Reading a nanobody's interface with a bacterial cytochrome c

The target, a bacterial cytochrome c: MKLVNILTAAALTISVASAQDVMQKSMSIMEEGMTQIQKGFLNNNIELIKSGTKLVKDGNKLFSDKKIIAQYLPENKKHMVNVAENAAKRIELDVNVLELNIDEKAYINAANAYSDVLNACARCHSIVRSW

The starting binder, a 124-residue nanobody: QVQLVESGGGLVQPGGSLRLSCAASGFTFSKSLLGWFRQDPGKEREFVAALLVENDEIAYADSVKGRFTISRDNAKNTLYLQMNNPKPEDTAVYYCARLHTLSSYRTGDDNNYWGQGTQVTVSS

Computed backbone of the complex, before any changes:
């Protein structure tokens, strides 16, 4: 009985720490990506913009894992899994719209799409982080 | 000449269903951000759903997710909105659009294209 309880507690602790680590890594990668995109626009550096959109997509993929989100959120915030999932879909759409505008050489529209990505981040944060 | 023609609007009971269609022509369908928006008289136009055709990326407004489904038929150059379990607050004129970015619907960008709209009325 005591060994079973210790193993059960250890498993829960490992799962929570792993979800927190994945979410922190996701937000850090997306932060770097958003920073690179902004620097790319400010310095007319298309390759930096594309490097940044890749980082945002990579970080967003980690963020959009429903299993990790469910493990990260406490029981009383289970409805926030749906909010996070919808935010991830919006971010993915807007980043791909950004890339399409870069490919079409519509750089002002691409900058507007970058603003849409930032708005999706802020909207989710205002709900889940109590801004 | 860009054209977007909505059809399928009408009266629907709460809990029923309705399917809107948008026939598109005059632009490269596969390279398009397409969307459904809605507007009540005297109110601002509201985002409902969007689809980036090439990548099949989809986003929904929180108020319709799980009830509405955006889709398309590439062979027919047609965008759809399946409206399941509609509510009285879904009553509006629904517009199909081709946009440069999602937020450009608010700016009146001359290169955004809009259909004429189709009325959806959900009885109370």
């Amino acid at each position: 009985m005591k060994l079973v309880n210790i193993l059960t507690a250890a498993a829960l602790t490992i799962s929570v720490a792993s979800a927190q680590d994945v979410m922190q890594k996701s937000m850090s990668i997306m932060e770097e990506g958003m920073t690179q995109i902004q620097k790319g626009f400010l310095n007319n550096n298309i390759e930096l913009i594309k490097s940044g959109t890749k980082l945002v997509k990579d970080g967003n993929k980690l963020f959009s894992d429903k299993k990790i989100i469910a493990q990260y959120l406490p029981e009383n915030k289970k409805h926030m899994v749906n909010v996070a999932e919808n935010a991830a879909k919006r971010i993915e759409l807007d980043v791909n719209v950004l890339e399409l505008n870069i490919d079409e050489k519509a750089y002002i529209n691409a900058a507007n799409a970058y603003s849409d990505v930032l708005n999706a981040c802020a909207r989710c944060h205002s709900i889940v982080r109590s801004w | 000449q860009v054209q977007l023609v909505e059809s399928g609007g009408g009266l629907v009971q709460p809990g029923g269903s309705l399917r809107l269609s948008c026939a598109a022509s005059g632009f490269t369908f596969s390279k398009s951000l397409l969307g459904w928006f809605r507007q009540d008289p005297g109110k601002e136009r509201e985002f409902v759903a969007a689809l980036l055709v090439e990548n099949d990326e989809i986003a929904y407004a929180d108020s319709v997710k799980g009830r509405f489904t955006i889709s398309r038929d590439n062979a027919k150059n047609t965008l759809y909105l399946q409206m399941n379990n509609p509510k009285p607050e879904d009553t509006a004129v629904y517009y199909c659009a081709r946009l440069h970015t999602l937020s450009s619907y608010r700016t009146g960008d001359d290169n955004n294209y809009w259909g004429q709209g189709t009325q959806v009325t959900v009885s109370s």

The site is a helical surface spanning target residues N86 to D116, where nonpolar L93, V97 and L100 lie among polar and charged side chains. At the start, the binder's L33 and L52 rest on target V97, and its S103 hydrogen-bonds to target D116. Numbering runs sequentially along each chain, not by an antibody scheme, and all mutations are in the binder. Every structure and outcome here is computed, and no binding was measured.

What happens with K31R in CDR1, E57L in CDR2 and H100A in CDR3? Result: the mutant outperforms the start in silico and becomes the parent sequence. Where lysine only grazed the target, R31 lies against target L100 and forms a salt bridge with target D103. L57 removes a negative charge beside target E92 and packs against the target's E92, L93 and N96. A100 gives up a hydrogen bond to target N109 but keeps the backbone bond to target N101. Better charge matching is a plausible cause, though no mutation can claim it alone.

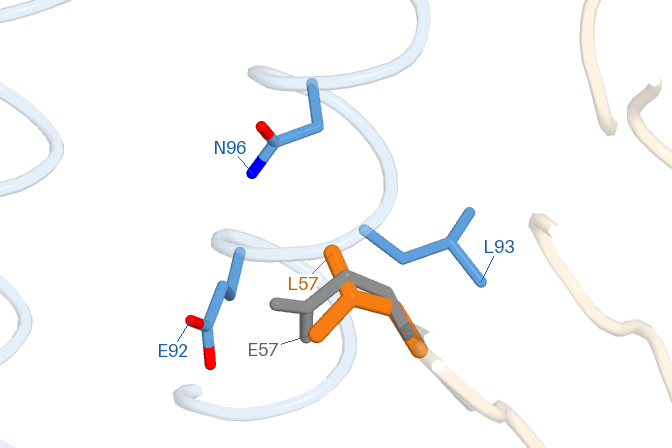
E57L beside target E92, L93 and N96, with the old side chain gray, the new one orange and target residues blue. In every panel, a dashed line is a polar contact in that particular model; only those that persist from model to model count as bonds in the text.

How does the parent sequence take L57H and I58W in CDR2, with L102Y in CDR3? Result: binding is predicted to be far worse. H57 adds a hydrogen bond to target N96, W58 reaches target K89, and Y102 gains a backbone bond to target D116. However, the binder loses R31's salt bridge and N55's hydrogen bond to target N96, which may outweigh those gains.

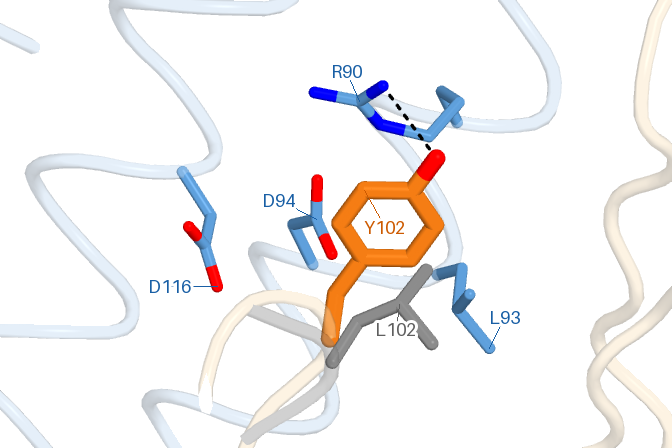
L102Y with target R90, L93, D94 and D116.

What about I58T, together with Y105W and T107D in CDR3? Result: the score is about level, and the parent sequence stays. Binder position 58 only skims target L93, and positions 105 and 107 make no lasting contact before or after, which probably explains the tolerance.

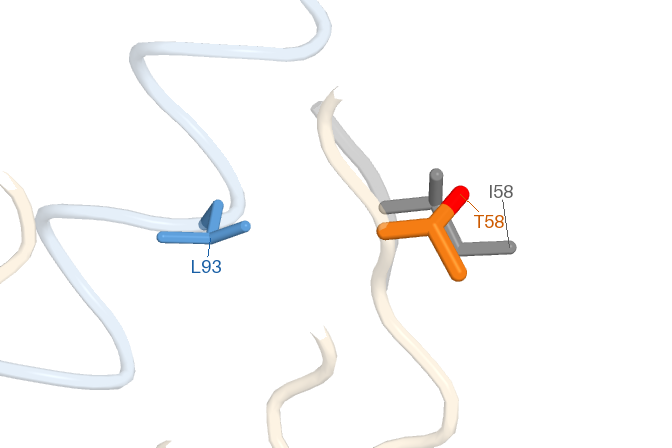
I58T near target L93.

Suppose we make L33H in CDR1, with L52M and A59L in CDR2? Result: this is expected to be a much weaker binder. No reliable pose emerges, so we can reason only from the old contacts. Both replaced leucines touched target V97, a nonpolar surface that polar histidine may suit poorly.

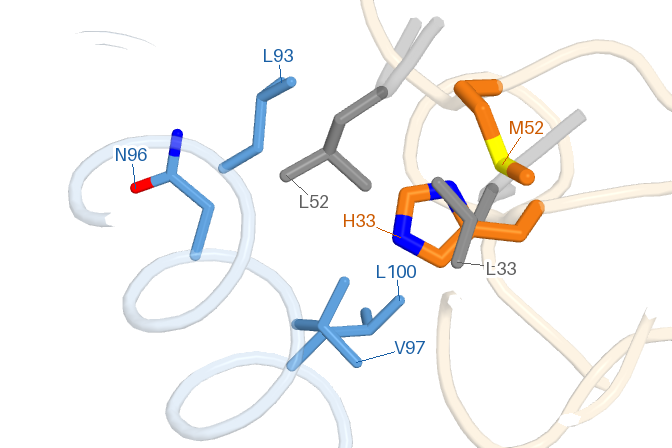
L33H and L52M with target L93, N96, V97 and L100.

And L52S, I58Y and L102N? Result: the mutant is far inferior by the score, and its placement is uncertain. Leucines that covered target V97 and R90 become smaller, polar residues, probably sacrificing nonpolar packing.

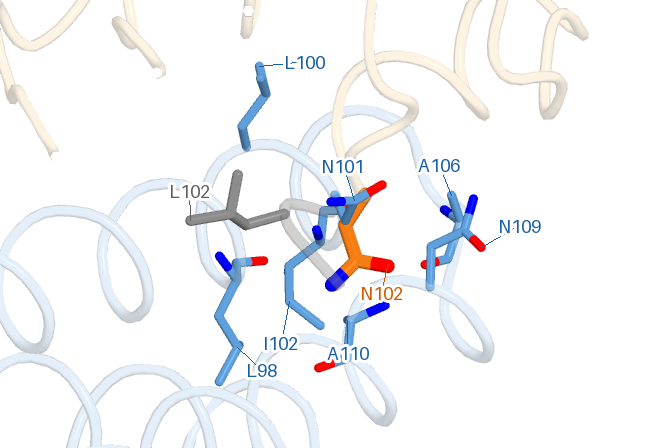
L102N, with the mutant laid onto the parent's pose, near target L100, N101 and N109.

What follows from E54K and N55G in CDR2, plus L102M? Result: it underperforms badly in silico, without a dependable pose. Binder E54 had no steady contact, but N55 hydrogen-bonded to target N96, which glycine has no side chain to do. Methionine's effect cannot be separated out.

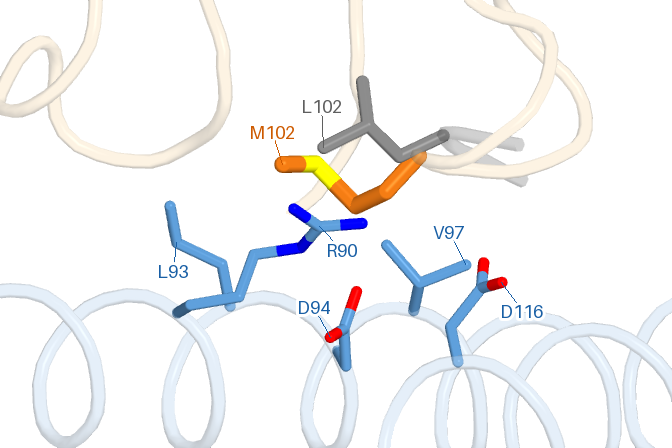
L102M with target R90, L93, D94, V97 and D116.

How do A50D, L52K and N55L fare in CDR2? Result: the mutant is predicted to bind far worse and cannot be placed with confidence. Charges arrive where the binder faced target L93 and V97, and burying them would be costly. Leucine also cannot supply N55's hydrogen bond.

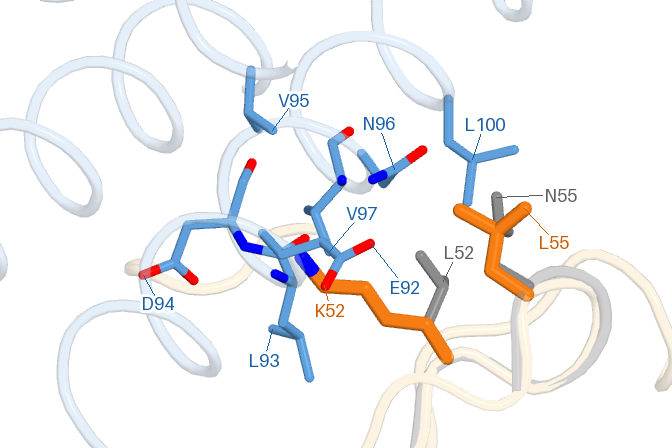
L52K and N55L, with the mutant laid onto the parent's pose, near target L93, N96 and V97.

What do L57W, I58D and A100T do? Result: a much weaker binder is expected. Tryptophan might crowd the space L57 filled, and branched threonine might disturb the backbone bond to target N101, but without a trustworthy pose these remain guesses.

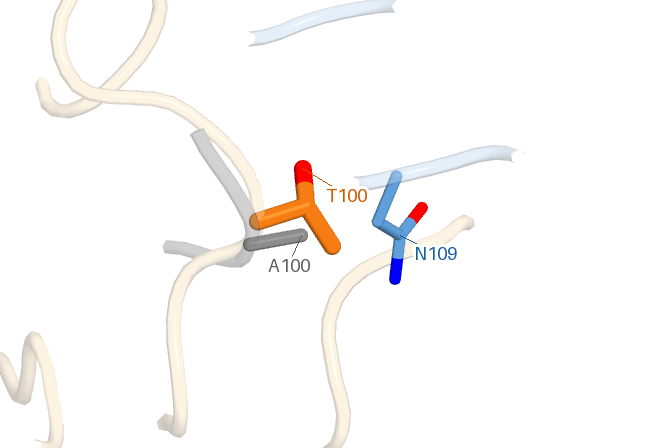
A100T beside target N109.

What if we bring in rings, with L52W, N55H and L102F? Result: by the score, this is far inferior. Yet W52 spreads across the target's L93, N96, V97 and L100, H55 keeps the hydrogen bond to target N96, and F102 stays on target R90. The contacts do not explain the drop; touching more is no guarantee.

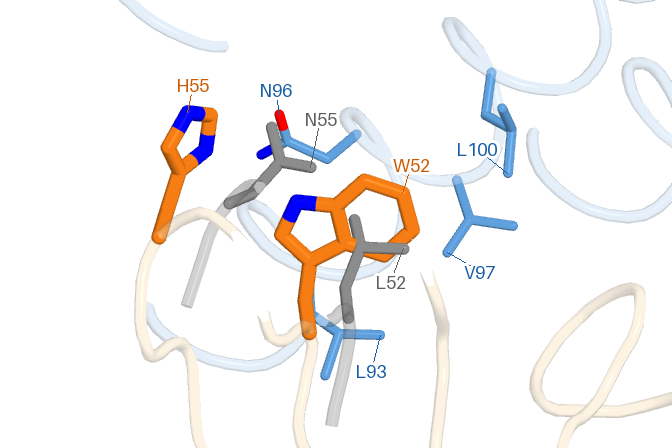
L52W and N55H with target L93, N96, V97 and L100.

How about I58V, L102Y and S103A? Result: the mutant underperforms the parent sequence in silico. V58 stays peripheral and Y102 adds contact with target L93. A103 keeps its backbone bond to target D116 but lacks the hydroxyl that also bonded to that aspartate, a plausible cost.

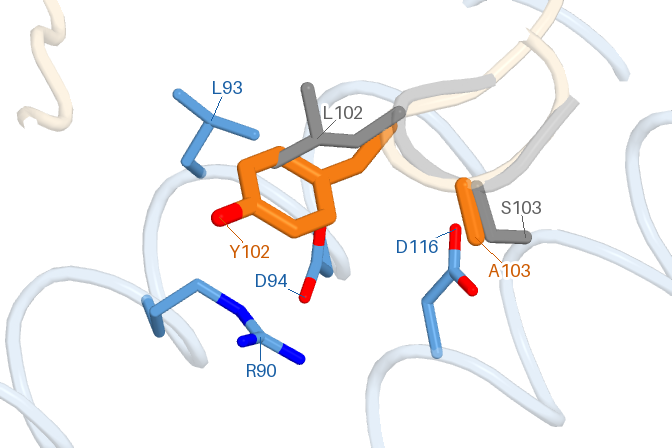
L102Y and S103A with target R90, L93, D94 and D116.

Where do L52E, I58F and T101S lead? Result: predicted binding is much worse. Charged E52 hardly meets target N96 and V97, where leucine packed, and F58 remains marginal. In CDR3, S101 gains a hydrogen bond to target D116 but leaves target V97 and N109. Both losses uncover the target's valine, which probably matters.

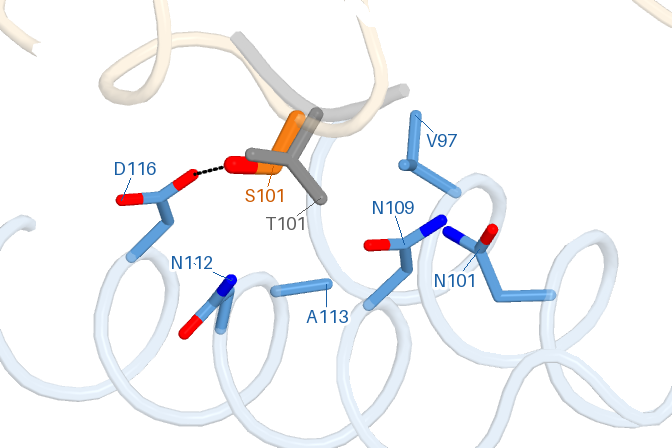
T101S with target V97, N101, N109, N112, A113 and D116.

What comes of R31K, L57D and A100L? Result: this is expected to be a weaker binder. K31 loses the salt bridge to target D103, and binder L100 loses the backbone bond to target N101. D57 hydrogen-bonds to target N96 but puts a negative charge back beside target E92. Any of these could contribute.

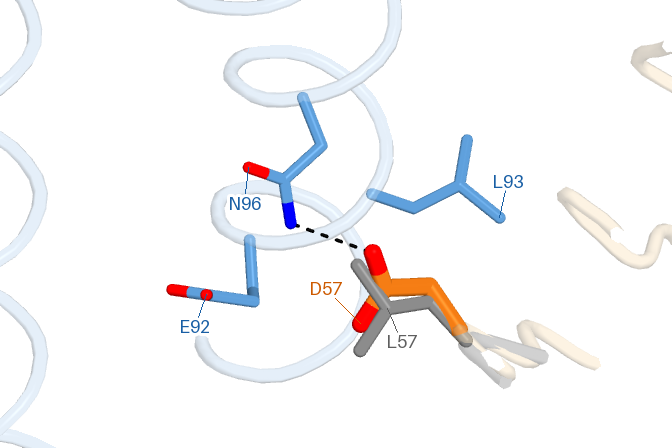
L57D with target E92, L93 and N96.

And if we try L52Y and L57K, with N111E in CDR3? Result: it underperforms by a wide margin in silico. K57 forms a salt bridge with target E92, and E111 hydrogen-bonds to target N109. Y52, however, trades target N96 and V97 for target L100, perhaps a loss that the polar gains cannot repay.

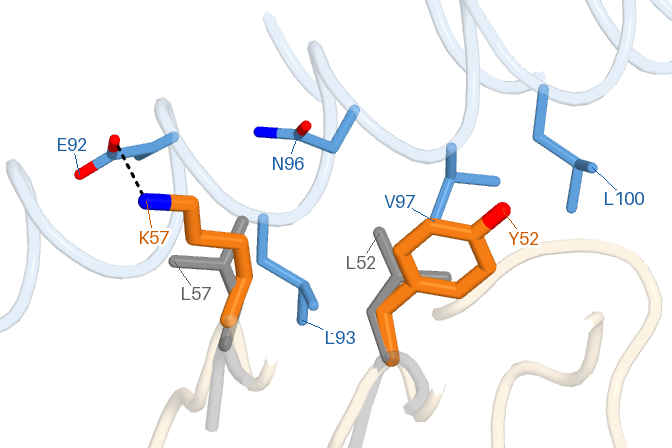
L57K and L52Y with target E92, L93, N96, V97 and L100.

What about A50L, L52A and N55R? Result: the mutant is predicted to bind much worse. The nanobody adopts a different pose, with L50 on target L93, N96 and L100, while A52 and R55 move to target E104. This suggests that the original CDR2 residues help hold the binder in place.

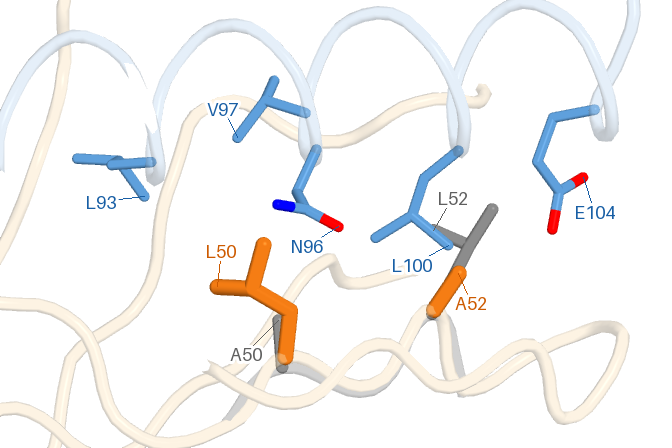
L52A and A50L, with the parent laid onto the new pose, near target L93, N96, V97, L100 and E104.

How do R31Y, T101L and S103L compare? Result: they leave the design far inferior by the score, with no convincing pose. Tyrosine cannot form a salt bridge with target D103, leucine cannot offer a hydroxyl to target D116, and binder L101 may be too large for threonine's niche.

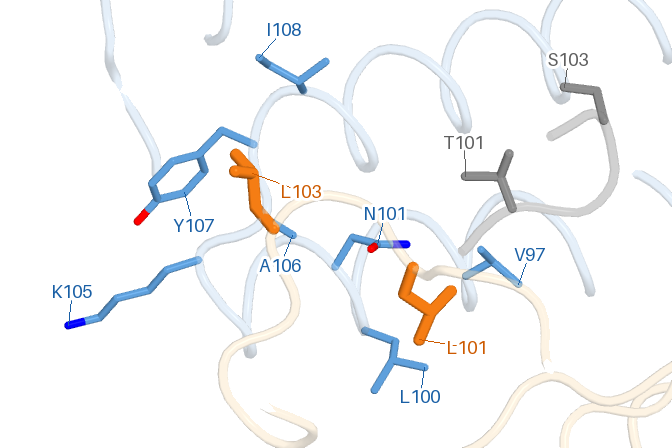
T101L and S103L, with the mutant laid onto the parent's pose, near target V97, L100 and N101.

What happens with L102M, D109N and N111D, all in CDR3? Result: the mutant is predicted to bind better and becomes the parent sequence. Flexible M102 keeps target R90 and also reaches target L93. The binder's N109 and D111 both form new hydrogen bonds to the target's N109. Meanwhile binder L52 gains target L93, and binder R98 forms a salt bridge with target E104. Since L102M also appeared in a losing mutant, the credit belongs to the combination.

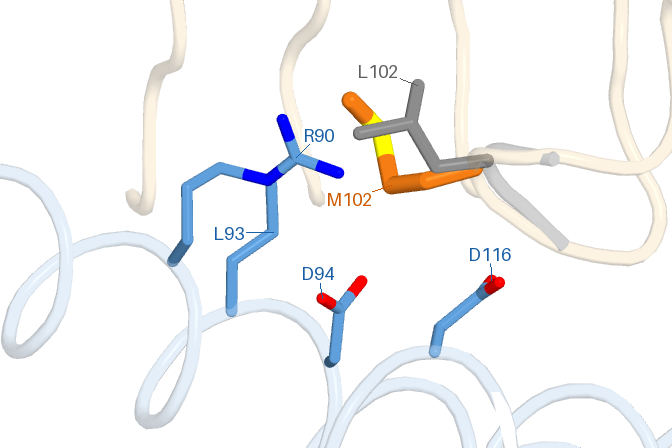
L102M with target R90, L93, D94 and D116.

Suppose we restore starting residues with L57E, M102L and N109D? Result: a far weaker binder is expected. E57 again sets like charges together at target E92, L102 lets go of target L93, and D109 loses its hydrogen bond to target N109. The binder's N55 hydrogen bond and R98 salt bridge also vanish, and a few gains elsewhere apparently do not compensate.

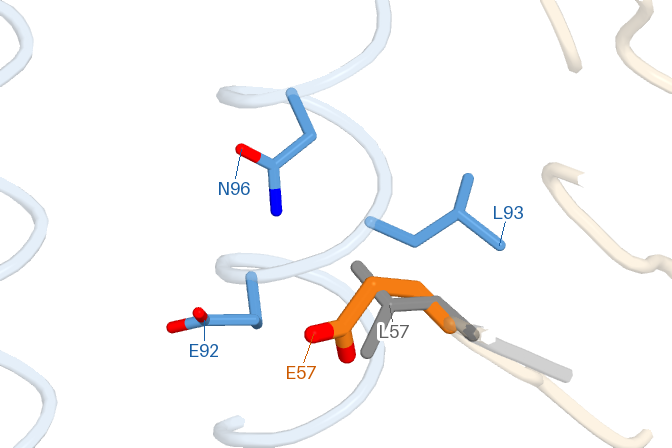
L57E with target E92, L93 and N96.

What do L57D, T101N and D111I bring? Result: the mutant is inferior by the score, so the parent sequence stays. D57 likely repels target E92. Binder N101 bonds to target D116 but leaves target V97 and N109, and nonpolar I111 cannot keep aspartate's hydrogen bond to target N109.

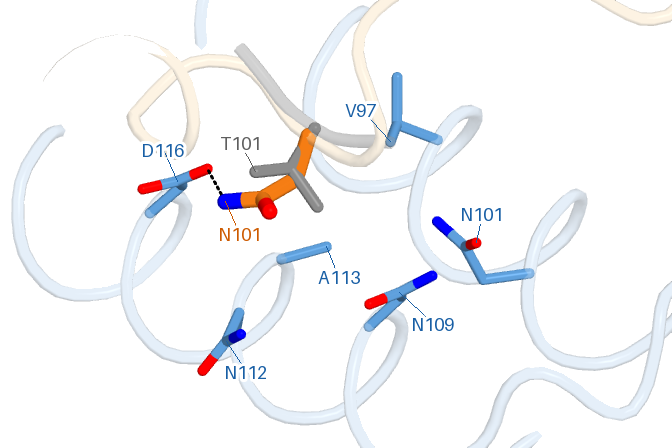
T101N with target V97, N101, N109, N112, A113 and D116.

The best design carries K31R, E57L, H100A, L102M, D109N and N111D. It has a confidently modelled interface and is predicted to bind far better than the start.

Its sequence: QVQLVESGGGLVQPGGSLRLSCAASGFTFSRSLLGWFRQDPGKEREFVAALLVENDLIAYADSVKGRFTISRDNAKNTLYLQMNNPKPEDTAVYYCARLATMSSYRTGNDDNYWGQGTQVTVSS

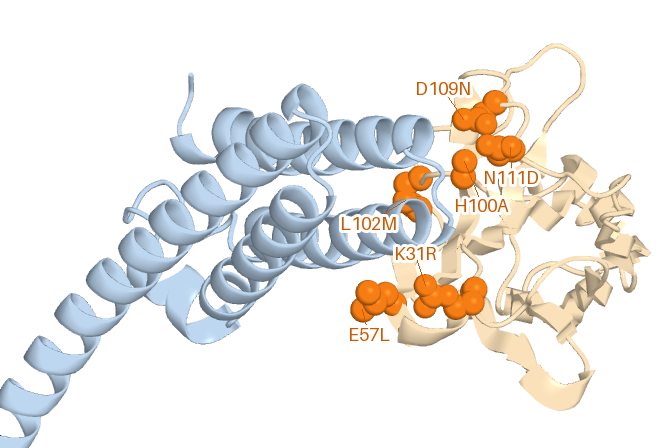
The whole final complex, target pale blue and binder pale orange, with side chains that differ from the start as orange spheres.

So what does this target want? With the caution that mutations always came in groups, the predictions favor aliphatic side chains over the target's L93 and V97: leucine at binder positions 33, 52 and 57, threonine's methyl at 101, and methionine at 102. Around them, they favor binder arginines at 31 and 98 for target D103 and E104, and a small residue at 100 whose backbone reaches target N101. They also favor hydrogen bonds from binder N55 to target N96, from binder S103 to target D116, and from binder N109 and D111 to target N109.

The predictions argue against an acid at binder position 57, beside target E92, and against trading packing on target V97 for an extra polar bond. Above all, they favor keeping binder L52: every mutant that replaced it, whether with something smaller, larger or charged, fared far worse.